Engineer: The target is the C-terminal domain of the RNA polymerase alpha chain from Mucilaginibacter: MESAKNDILLIPIEKLKLSSGCIANMKDLEICSLQDFINKGWQRILEMEDFDYIKFNEVIRYLNSNGLVYLLEKKD

The starting binder is an antibody Fv: VH: EVQLVESGGGLVQPGGSLRLSCAASGYSILYWAAHWVRQAPGKGLEWIGGIEAFPDFTIFSPKFKGRFTISADTSKNTAYLQMNSLRAEDTAVYYCARMGDDYGLLYWGQGTLVTVSS VL: DIQMTQSPSSLSASVGDRVTITCRASSSDKYLDVHWYQQKPGKAPKLLIYSTSSLQSGVPSRFSGSRSGTDFTLTISSLQPEDFATYYCQQSDNNITFGQGTKVEIK

Backbone model:
Amino acid sequence: MESAKNDILLIPIEKLKLSSGCIANMKDLEICSLQDFINKGWQRILEMEDFDYIKFNEVIRYLNSNGLVYLLEKKD
Amino acid sequence: EVQLVESGGGLVQPGGSLRLSCAASGYSILYWAAHWVRQAPGKGLEWIGGIEAFPDFTIFSPKFKGRFTISADTSKNTAYLQMNSLRAEDTAVYYCARMGDDYGLLYWGQGTLVTVSS
Amino acid sequence: DIQMTQSPSSLSASVGDRVTITCRASSSDKYLDVHWYQQKPGKAPKLLIYSTSSLQSGVPSRFSGSRSGTDFTLTISSLQPEDFATYYCQQSDNNITFGQGTKVEIK
Repeated sequence: MESAKNDILLIPIEKLKLSSGCIANMKDLEICSLQDFINKGWQRILEMEDFDYIKFNEVIRYLNSNGLVYLLEKKD
Repeated sequence: EVQLVESGGGLVQPGGSLRLSCAASGYSILYWAAHWVRQAPGKGLEWIGGIEAFPDFTIFSPKFKGRFTISADTSKNTAYLQMNSLRAEDTAVYYCARMGDDYGLLYWGQGTLVTVSS
Repeated sequence: DIQMTQSPSSLSASVGDRVTITCRASSSDKYLDVHWYQQKPGKAPKLLIYSTSSLQSGVPSRFSGSRSGTDFTLTISSLQPEDFATYYCQQSDNNITFGQGTKVEIK
């Protein structure tokens, strides 16, 4: 059961149900999967040159709707 | 069901302050940004700013920096707009809004009227 | 900041007419998304089109959105009496900006 949720973390970002602008922004931040987003950490993402608040919030919503937002709190 | 209810509007004198509330229900504001949008009588929509309660990040339209503050209290599932040094041009209906799963501002409150008049 | 210049500011049309409303972005990049809203007097805005061309659930199929370069278009293929309203575009590249609005009046 938990492994099915973890599999979504490795799906290429462009194959997720995200807006095209969000996908483009994530790739420019060198985030190619949700696993990359989690590993980079929200604190670092907020400081990046191409940071876009609206696109960042879109990914937070996507993680929340998939039951994965808790991974951001762990900072593992 | 997702609902947003604004409150705290009313008549205030120029130079005064007012705090608006956006009470959310049907979801947790911890993981969903709240946005404030206003509309002066007979005018268009104007974005003020938004707040992500987690990780506690706020962004403002450049026009509103300094006089307005946005905050959230996740224990009350409520976002706030603190307005200071109010002017006549701040007279408007103030909405709070949240994006839907498919993007765009899908959920809106009914609005609360703020009238700044001497 | 990307500004959205919306045109026309108002229009009059008859039931059954095809209506086209345009928003032009002051600049464009690959992050730019545009959403469309309908607002009736005394009511909050209602989302019609998200992400340029995607129809929000429950919105009639006569509404559509498209893009050509920096021009974004909302089309109502056959105007109905309930479509009499003001329409706004909204961009979400780095921040949020609304167009000035288009009031659609029925002749």

Where does it sit?

Analyst: On a mostly helical surface. Numbering is sequential along each chain; binder residues carry VH or VL, and unlabelled residues are the target's. CDR-H2 covers a hydrophobic patch including Trp42, Tyr53 and Leu72, CDR-H3 meets Ile54, Glu58 and Arg61, CDR-L1 reaches Ala24 and Asp28, and CDR-L3 lies near Asp52 and Lys55. All structures and effects on binding here are computed, not measured.

Engineer: What does VH Y103N do in CDR-H3?

Analyst: Predicted binding is greatly improved, and this becomes the current lead. The tyrosine lies against Leu18, Ser19, Glu58 and Arg61, hydrogen bonding to Glu58 and the Lys17 backbone. Asparagine packs on Ile54 and hydrogen bonds to both Glu58 and Arg61, while VH Asp102 gains a backbone bond to Arg61. A compact amide that both donates and accepts seems well suited to this oppositely charged pair.

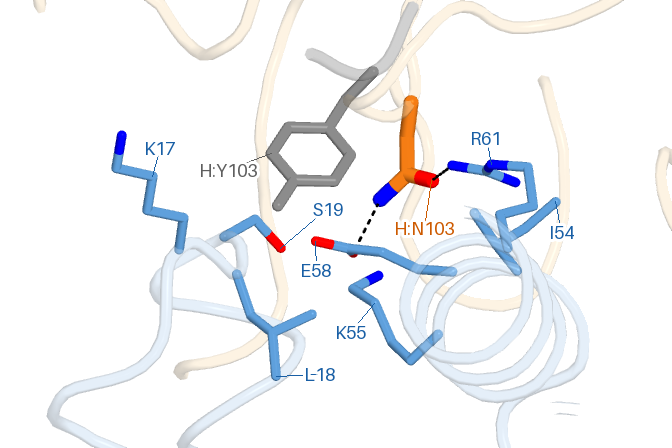
VH Y103N near Ile54, Glu58 and Arg61, with the old side chain gray, the new one orange and target residues blue. Throughout, dashed lines are the polar contacts of just the one model drawn; the text goes by what most predictions agree on, which may be fewer bonds.

Engineer: And VL N94G, in CDR-L3?

Analyst: It is predicted to be neutral, so it is not kept. Packing on Asp52 goes, but the hydrogen bond to that residue uses the backbone, which glycine still supplies.

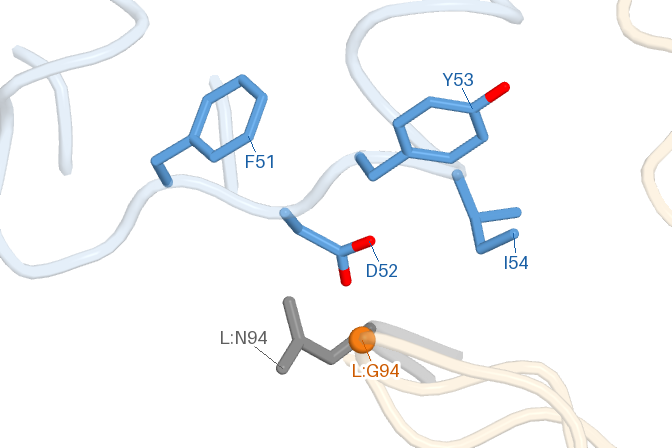
VL N94G beside Asp52, Tyr53 and Ile54.

Engineer: Suppose VL N94G comes with VH M99L.

Analyst: The pair scores below the current lead. Since the glycine alone is neutral, suspicion falls on the leucine. It touches Ile54 and Arg61 as methionine does, but VH Asp102 loses its backbone bond to Arg61. Perhaps a branched side chain fits less easily than a flexible one.

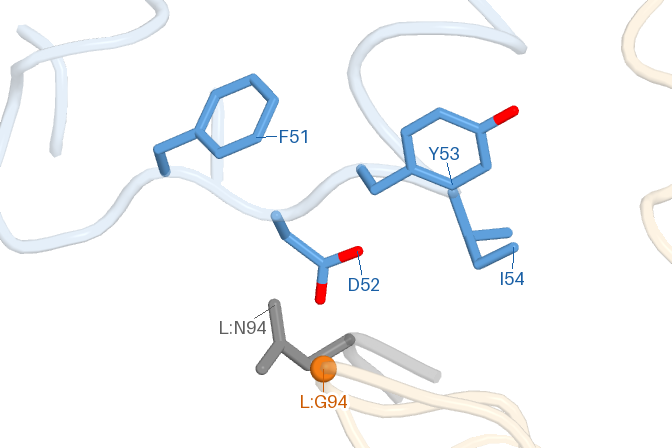
VL N94G with Phe51, Asp52, Tyr53 and Ile54.

Engineer: What about VH F54I and VH P55F, in CDR-H2?

Analyst: Predicted binding is essentially unchanged, and the current lead stays. VH Ile54 keeps Leu72 but gives up Trp42, while VH Phe55 adds Ile60 and Leu72 to the proline's contacts with Trp42 and Phe56. Moving the ring along by one position may simply redistribute the hydrophobic coverage.

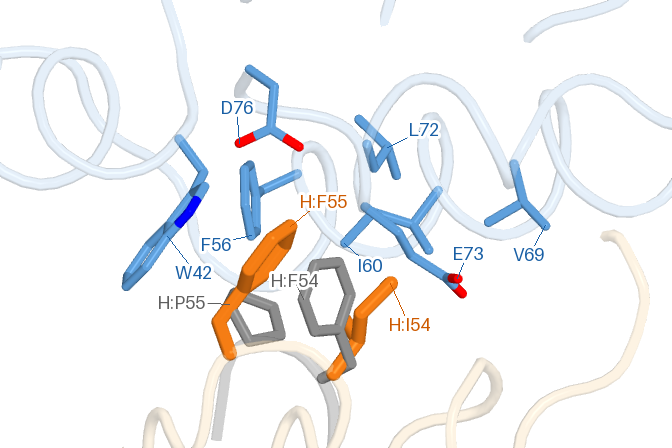
VH F54I and P55F among Trp42, Phe56, Ile60 and Leu72.

Engineer: How do VH D101L and VL D33E fare?

Analyst: The modelled interface improves, and both enter the current lead. VH Asp101 only grazes Glu58 and Arg61, whereas leucine packs on Arg61. In CDR-L1, VL Asp33 has no lasting contact, but glutamate, one carbon longer, hydrogen bonds to Ser19 and the backbones of Ser20 and Gly21. Exposed amides at the start of a helix are natural partners for a carboxylate, though this round cannot divide the credit.

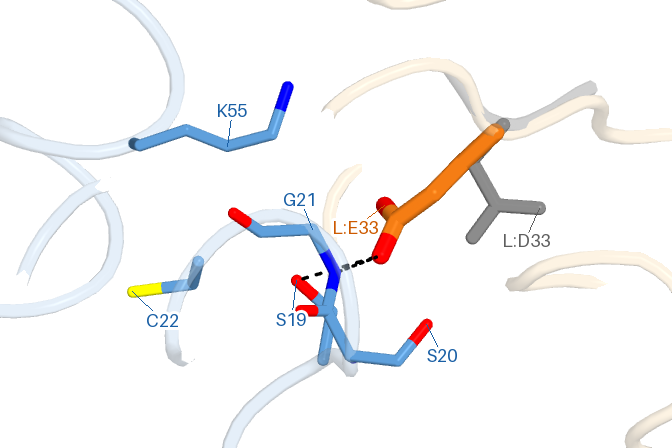
VL D33E beside Ser19, Ser20 and Gly21.

Engineer: Next come VH G50L and N103Y, with VL K30R and S92V.

Analyst: The predicted effect is strongly negative, and they are dropped. No reliable pose emerges, so the new contacts are unknown. The mutations remove the asparagine serving Glu58 and Arg61, add bulk near Tyr53, and alter residues that engage Asp28 and Lys55, but none can be singled out.

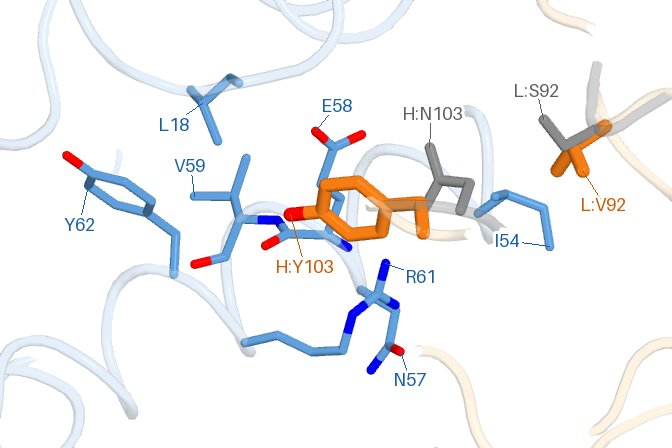
VH N103Y and VL S92V near Ile54, Glu58 and Arg61, with the variant laid onto the earlier design's pose.

Engineer: What happens with VH F54Y and VL Y31K?

Analyst: Predicted binding is reduced, so neither stays. VH Tyr54 touches Glu73 instead of Trp42 and Leu72, perhaps because its hydroxyl suits that greasy patch poorly. VL Tyr31 packs on Ala24, Asn25 and Asp28 and hydrogen bonds to Asp28 and Lys55; lysine retains only Ala24. VL Lys30 also loses its Asp28 salt bridge, although VL Asp93 gains one with Lys55.

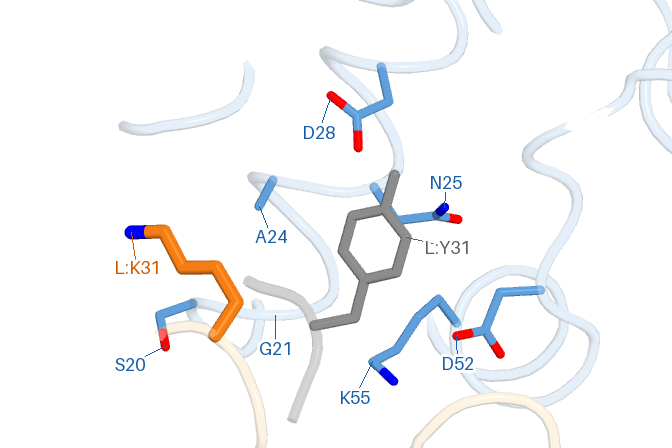
VL Y31K facing Ala24, Asn25, Asp28 and Lys55.

Engineer: Take VH Y31N together with VL K30N, Y31W and E33N.

Analyst: The modelled interface deteriorates sharply, and the set is discarded. In CDR-H1, VH Tyr31 spans Ile60, Asn64 and Val69 and hydrogen bonds to Glu73; asparagine reaches only Asn64. VL Trp31 shifts toward Ser20 and Gly21, and neither new VL asparagine holds a contact. With the polar links to Asp28 and Ser19 gone too, the damage may be cumulative.

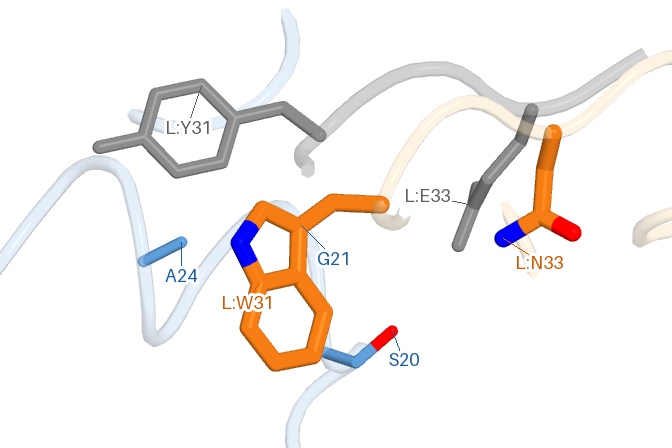
VL Y31W and E33N near Ser20, Gly21 and Ala24, with the old binder laid onto the new pose.

Engineer: And VH F54L and N103Y, plus VL Y31A and N94F?

Analyst: That variant scores far below the current lead and is set aside. Its placement is too uncertain to read contacts from. It replaces residues serving Trp42, Glu58, Asp28 and Asp52 all at once, so the cause is unresolved.

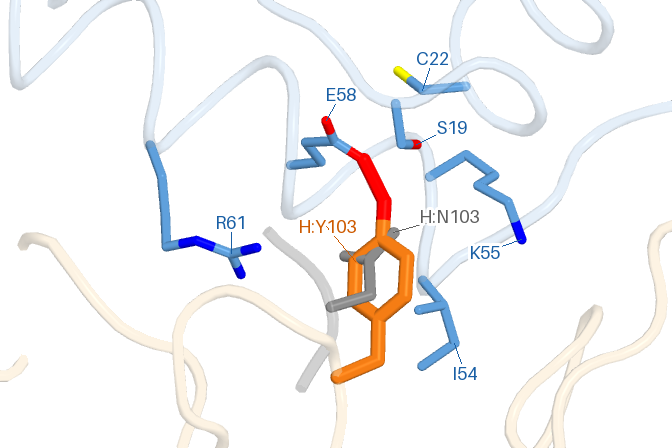
VH N103Y near Ile54, Lys55, Glu58 and Arg61.

Engineer: How about VH E52D and N103H with VL D29S and E33D?

Analyst: These are predicted to be strongly deleterious together, and none is retained. VH His103 turns to Ser19 and loses the hydrogen bonds to Glu58 and Arg61. VL Asp33 only brushes Ser19, apparently too short to replace glutamate. VH Asp52 still hydrogen bonds to Tyr53 and Asn57, and VL position 29 has no stable contact either way, making those two less likely culprits.

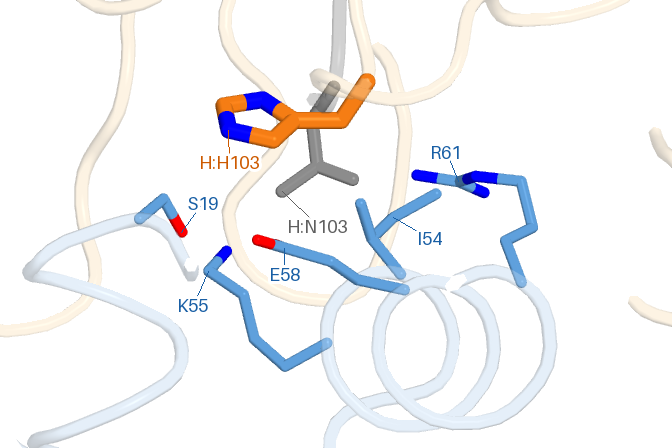
VH N103H among Ser19, Ile54, Glu58 and Arg61.

Engineer: What do VH M99E and VL D93Y give?

Analyst: A large reduction in predicted binding, so the current lead stands. VH Glu99 forms a salt bridge with Arg61, and VL Tyr93 replaces a like-charge approach to Asp52 with packing. But VH positions 99 and 103 both lose Ile54, and VH Asp102 loses its bond to Arg61. The salt bridge may not repay putting a charge beside hydrophobic Ile54, although the tyrosine could share the blame.

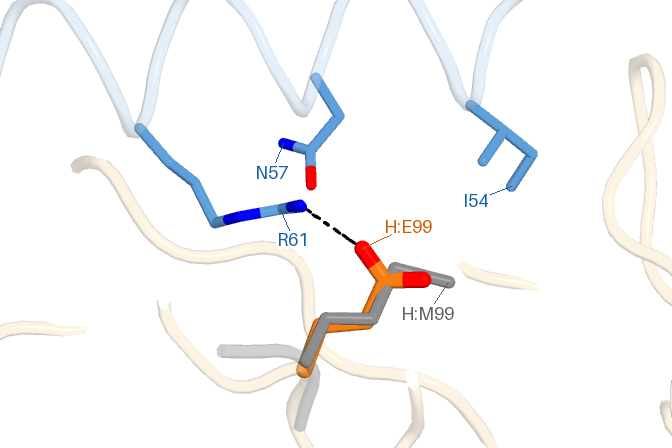
VH M99E beside Ile54, Asn57 and Arg61.

Engineer: Now VH E52L and P55V, with VL D93S and N94G.

Analyst: Predicted binding is improved, and all four join the current lead. VH Leu52 trades a hydrogen bond to Asn57 for packing on Phe56, while VH Ala33 picks up a backbone bond to Asn57. VH Val55 keeps Trp42 and Phe56 but loses Leu46. VL Ser93 removes the negative charge near Asp52, and VL Gly94 preserves the backbone bond there. Less repulsion and better hydrophobic packing are both plausible contributors.

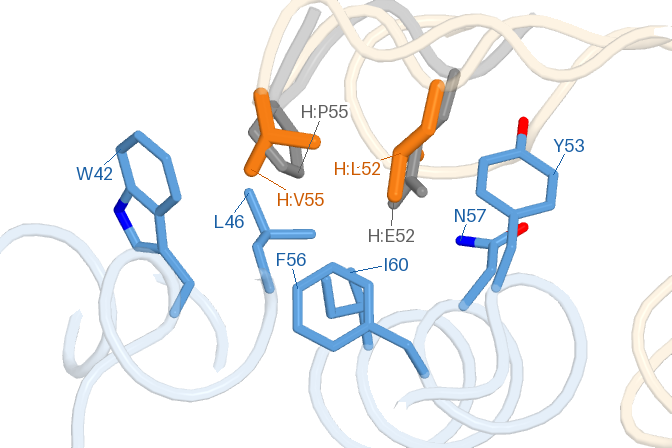
VH E52L and P55V against Trp42, Tyr53, Phe56 and Asn57.

Engineer: What follows from VH I51V, G100E and D102L with VL S92Y?

Analyst: The modelled interface deteriorates badly, and these are left behind. The backbone bonds to Tyr53, Arg61 and Lys55 survive at VH 51, VH 100 and VL 92, while VH Leu102 exchanges its Arg61 bond for packing on Leu18 and Ser19. However, VL Glu33 loses its bonds to Ser19 and Gly21. The added bulk may displace CDR-L1, but that is only an inference.

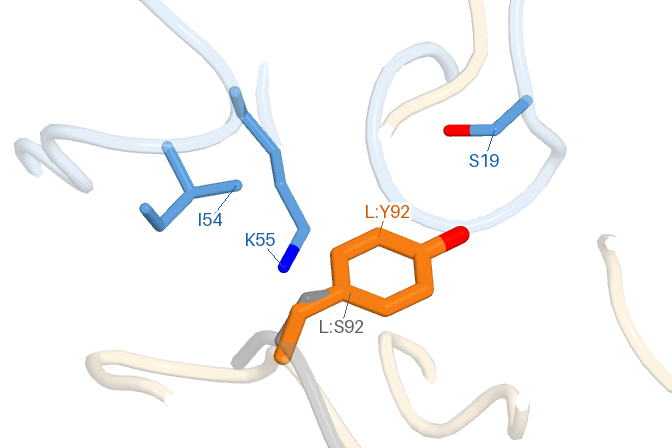
VL S92Y near Ser19, Ile54 and Lys55.

Engineer: And VH L101D paired with VH D102Y?

Analyst: They score about level with the current lead and are not adopted. VH Asp101 gives up the packing on Arg61, while VH Tyr102 keeps its backbone bond there and adds Lys17, Leu18 and Ser19. Either the changes offset each other or neither side chain matters much.

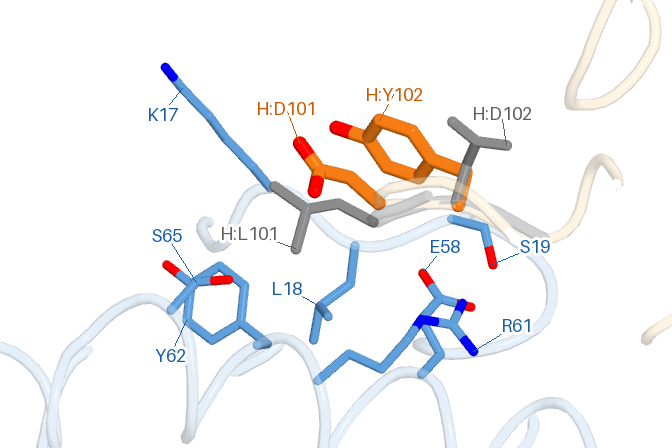
VH L101D and D102Y near Lys17, Leu18, Ser19 and Arg61.

Engineer: What does VL S92N do alone?

Analyst: Its predicted effect is negative, so serine stays. Both residues pack on Ile54 and make a backbone bond to Lys55, so the contacts don't explain the loss. Space may be tight, which would fit the results with valine and tyrosine, though those come with other mutations.

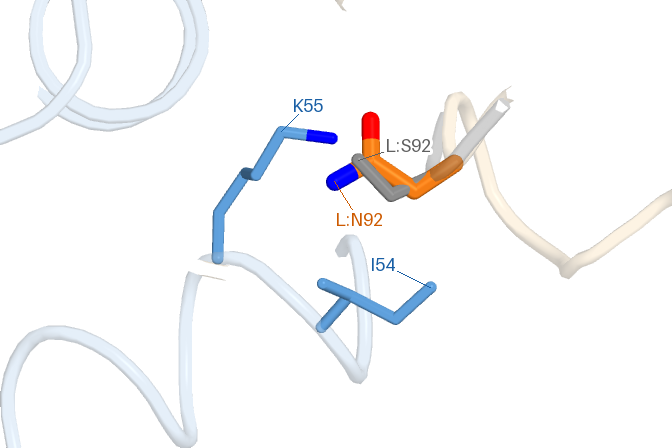
VL S92N beside Ile54 and Lys55.

Engineer: And VH N103Y by itself?

Analyst: Predicted binding is greatly reduced, and asparagine remains. Tyrosine touches more of the target, covering Ser19, Ile54, Lys55 and Glu58, and still bonds to Glu58, but it loses the hydrogen bond to Arg61. This mirrors the first round and suggests that engaging both charges matters more than bulk. It may also account for much of the loss in the combinations containing this mutation.

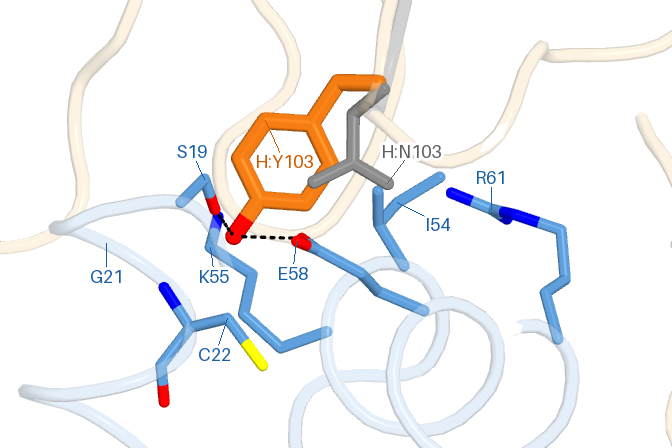
VH N103Y among Ser19, Ile54, Lys55, Glu58 and Arg61.

Engineer: What about VH L52E with VH D102H?

Analyst: The pair is predicted to be neutral and is not taken up. VH Glu52 loses its Tyr53 contacts but hydrogen bonds to Asn57, and VH His102 keeps the backbone bond to Arg61. Unless the two compensate, VH Leu52 is probably not the main source of the gain it arrives with.

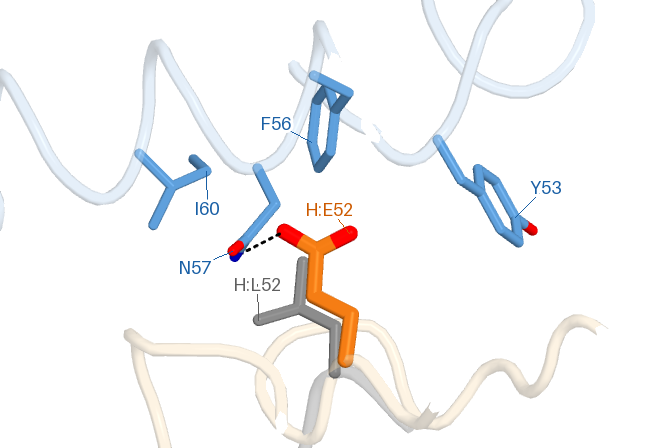
VH L52E beside Tyr53, Phe56 and Asn57.

Engineer: Which design comes out best overall?

Analyst: The one carrying VH E52L, P55V, D101L and Y103N with VL D33E, D93S and N94G. It has a confidently modelled interface and scores far above the start: VH: EVQLVESGGGLVQPGGSLRLSCAASGYSILYWAAHWVRQAPGKGLEWIGGILAFVDFTIFSPKFKGRFTISADTSKNTAYLQMNSLRAEDTAVYYCARMGLDNGLLYWGQGTLVTVSS VL: DIQMTQSPSSLSASVGDRVTITCRASSSDKYLEVHWYQQKPGKAPKLLIYSTSSLQSGVPSRFSGSRSGTDFTLTISSLQPEDFATYYCQQSSGNITFGQGTKVEIK

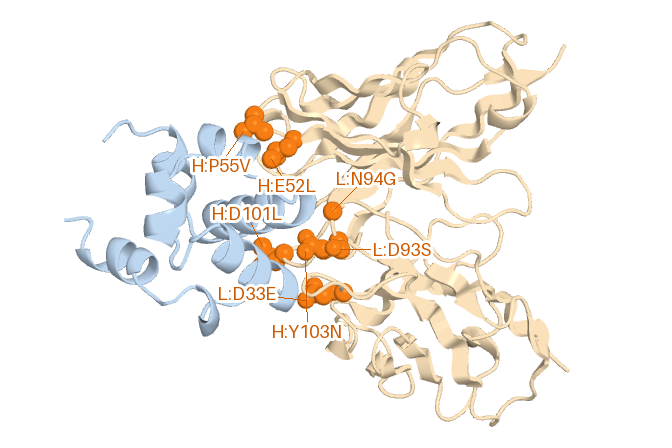
The final complex, with the target pale blue, the binder pale orange and side chains that differ from the start as orange spheres.

Engineer: So what does this target want from a binder?

Analyst: Most clearly, the predictions favor a compact amide at VH 103, bonding to both Glu58 and Arg61, and a small residue, serine, at VL 92. They also lean toward flexible, uncharged methionine at VH 99 against Ile54, and hydrophobic side chains at VH 54 and 55 over Trp42, Phe56 and Leu72.

From combined mutations, and so less certainly, they favor glutamate at VL 33 to reach Ser19 through Gly21, VL Lys30 and VL Tyr31 at Asp28, VH Tyr31 reaching Glu73, and a small neutral residue at VL 93 near Asp52. VH 52, VH 102 and VL 94 appear more tolerant. The predictions argue against rings at VH 103, shortening VL Glu33, enlarging VL Ser92, and buying a salt bridge at the cost of packing on Ile54.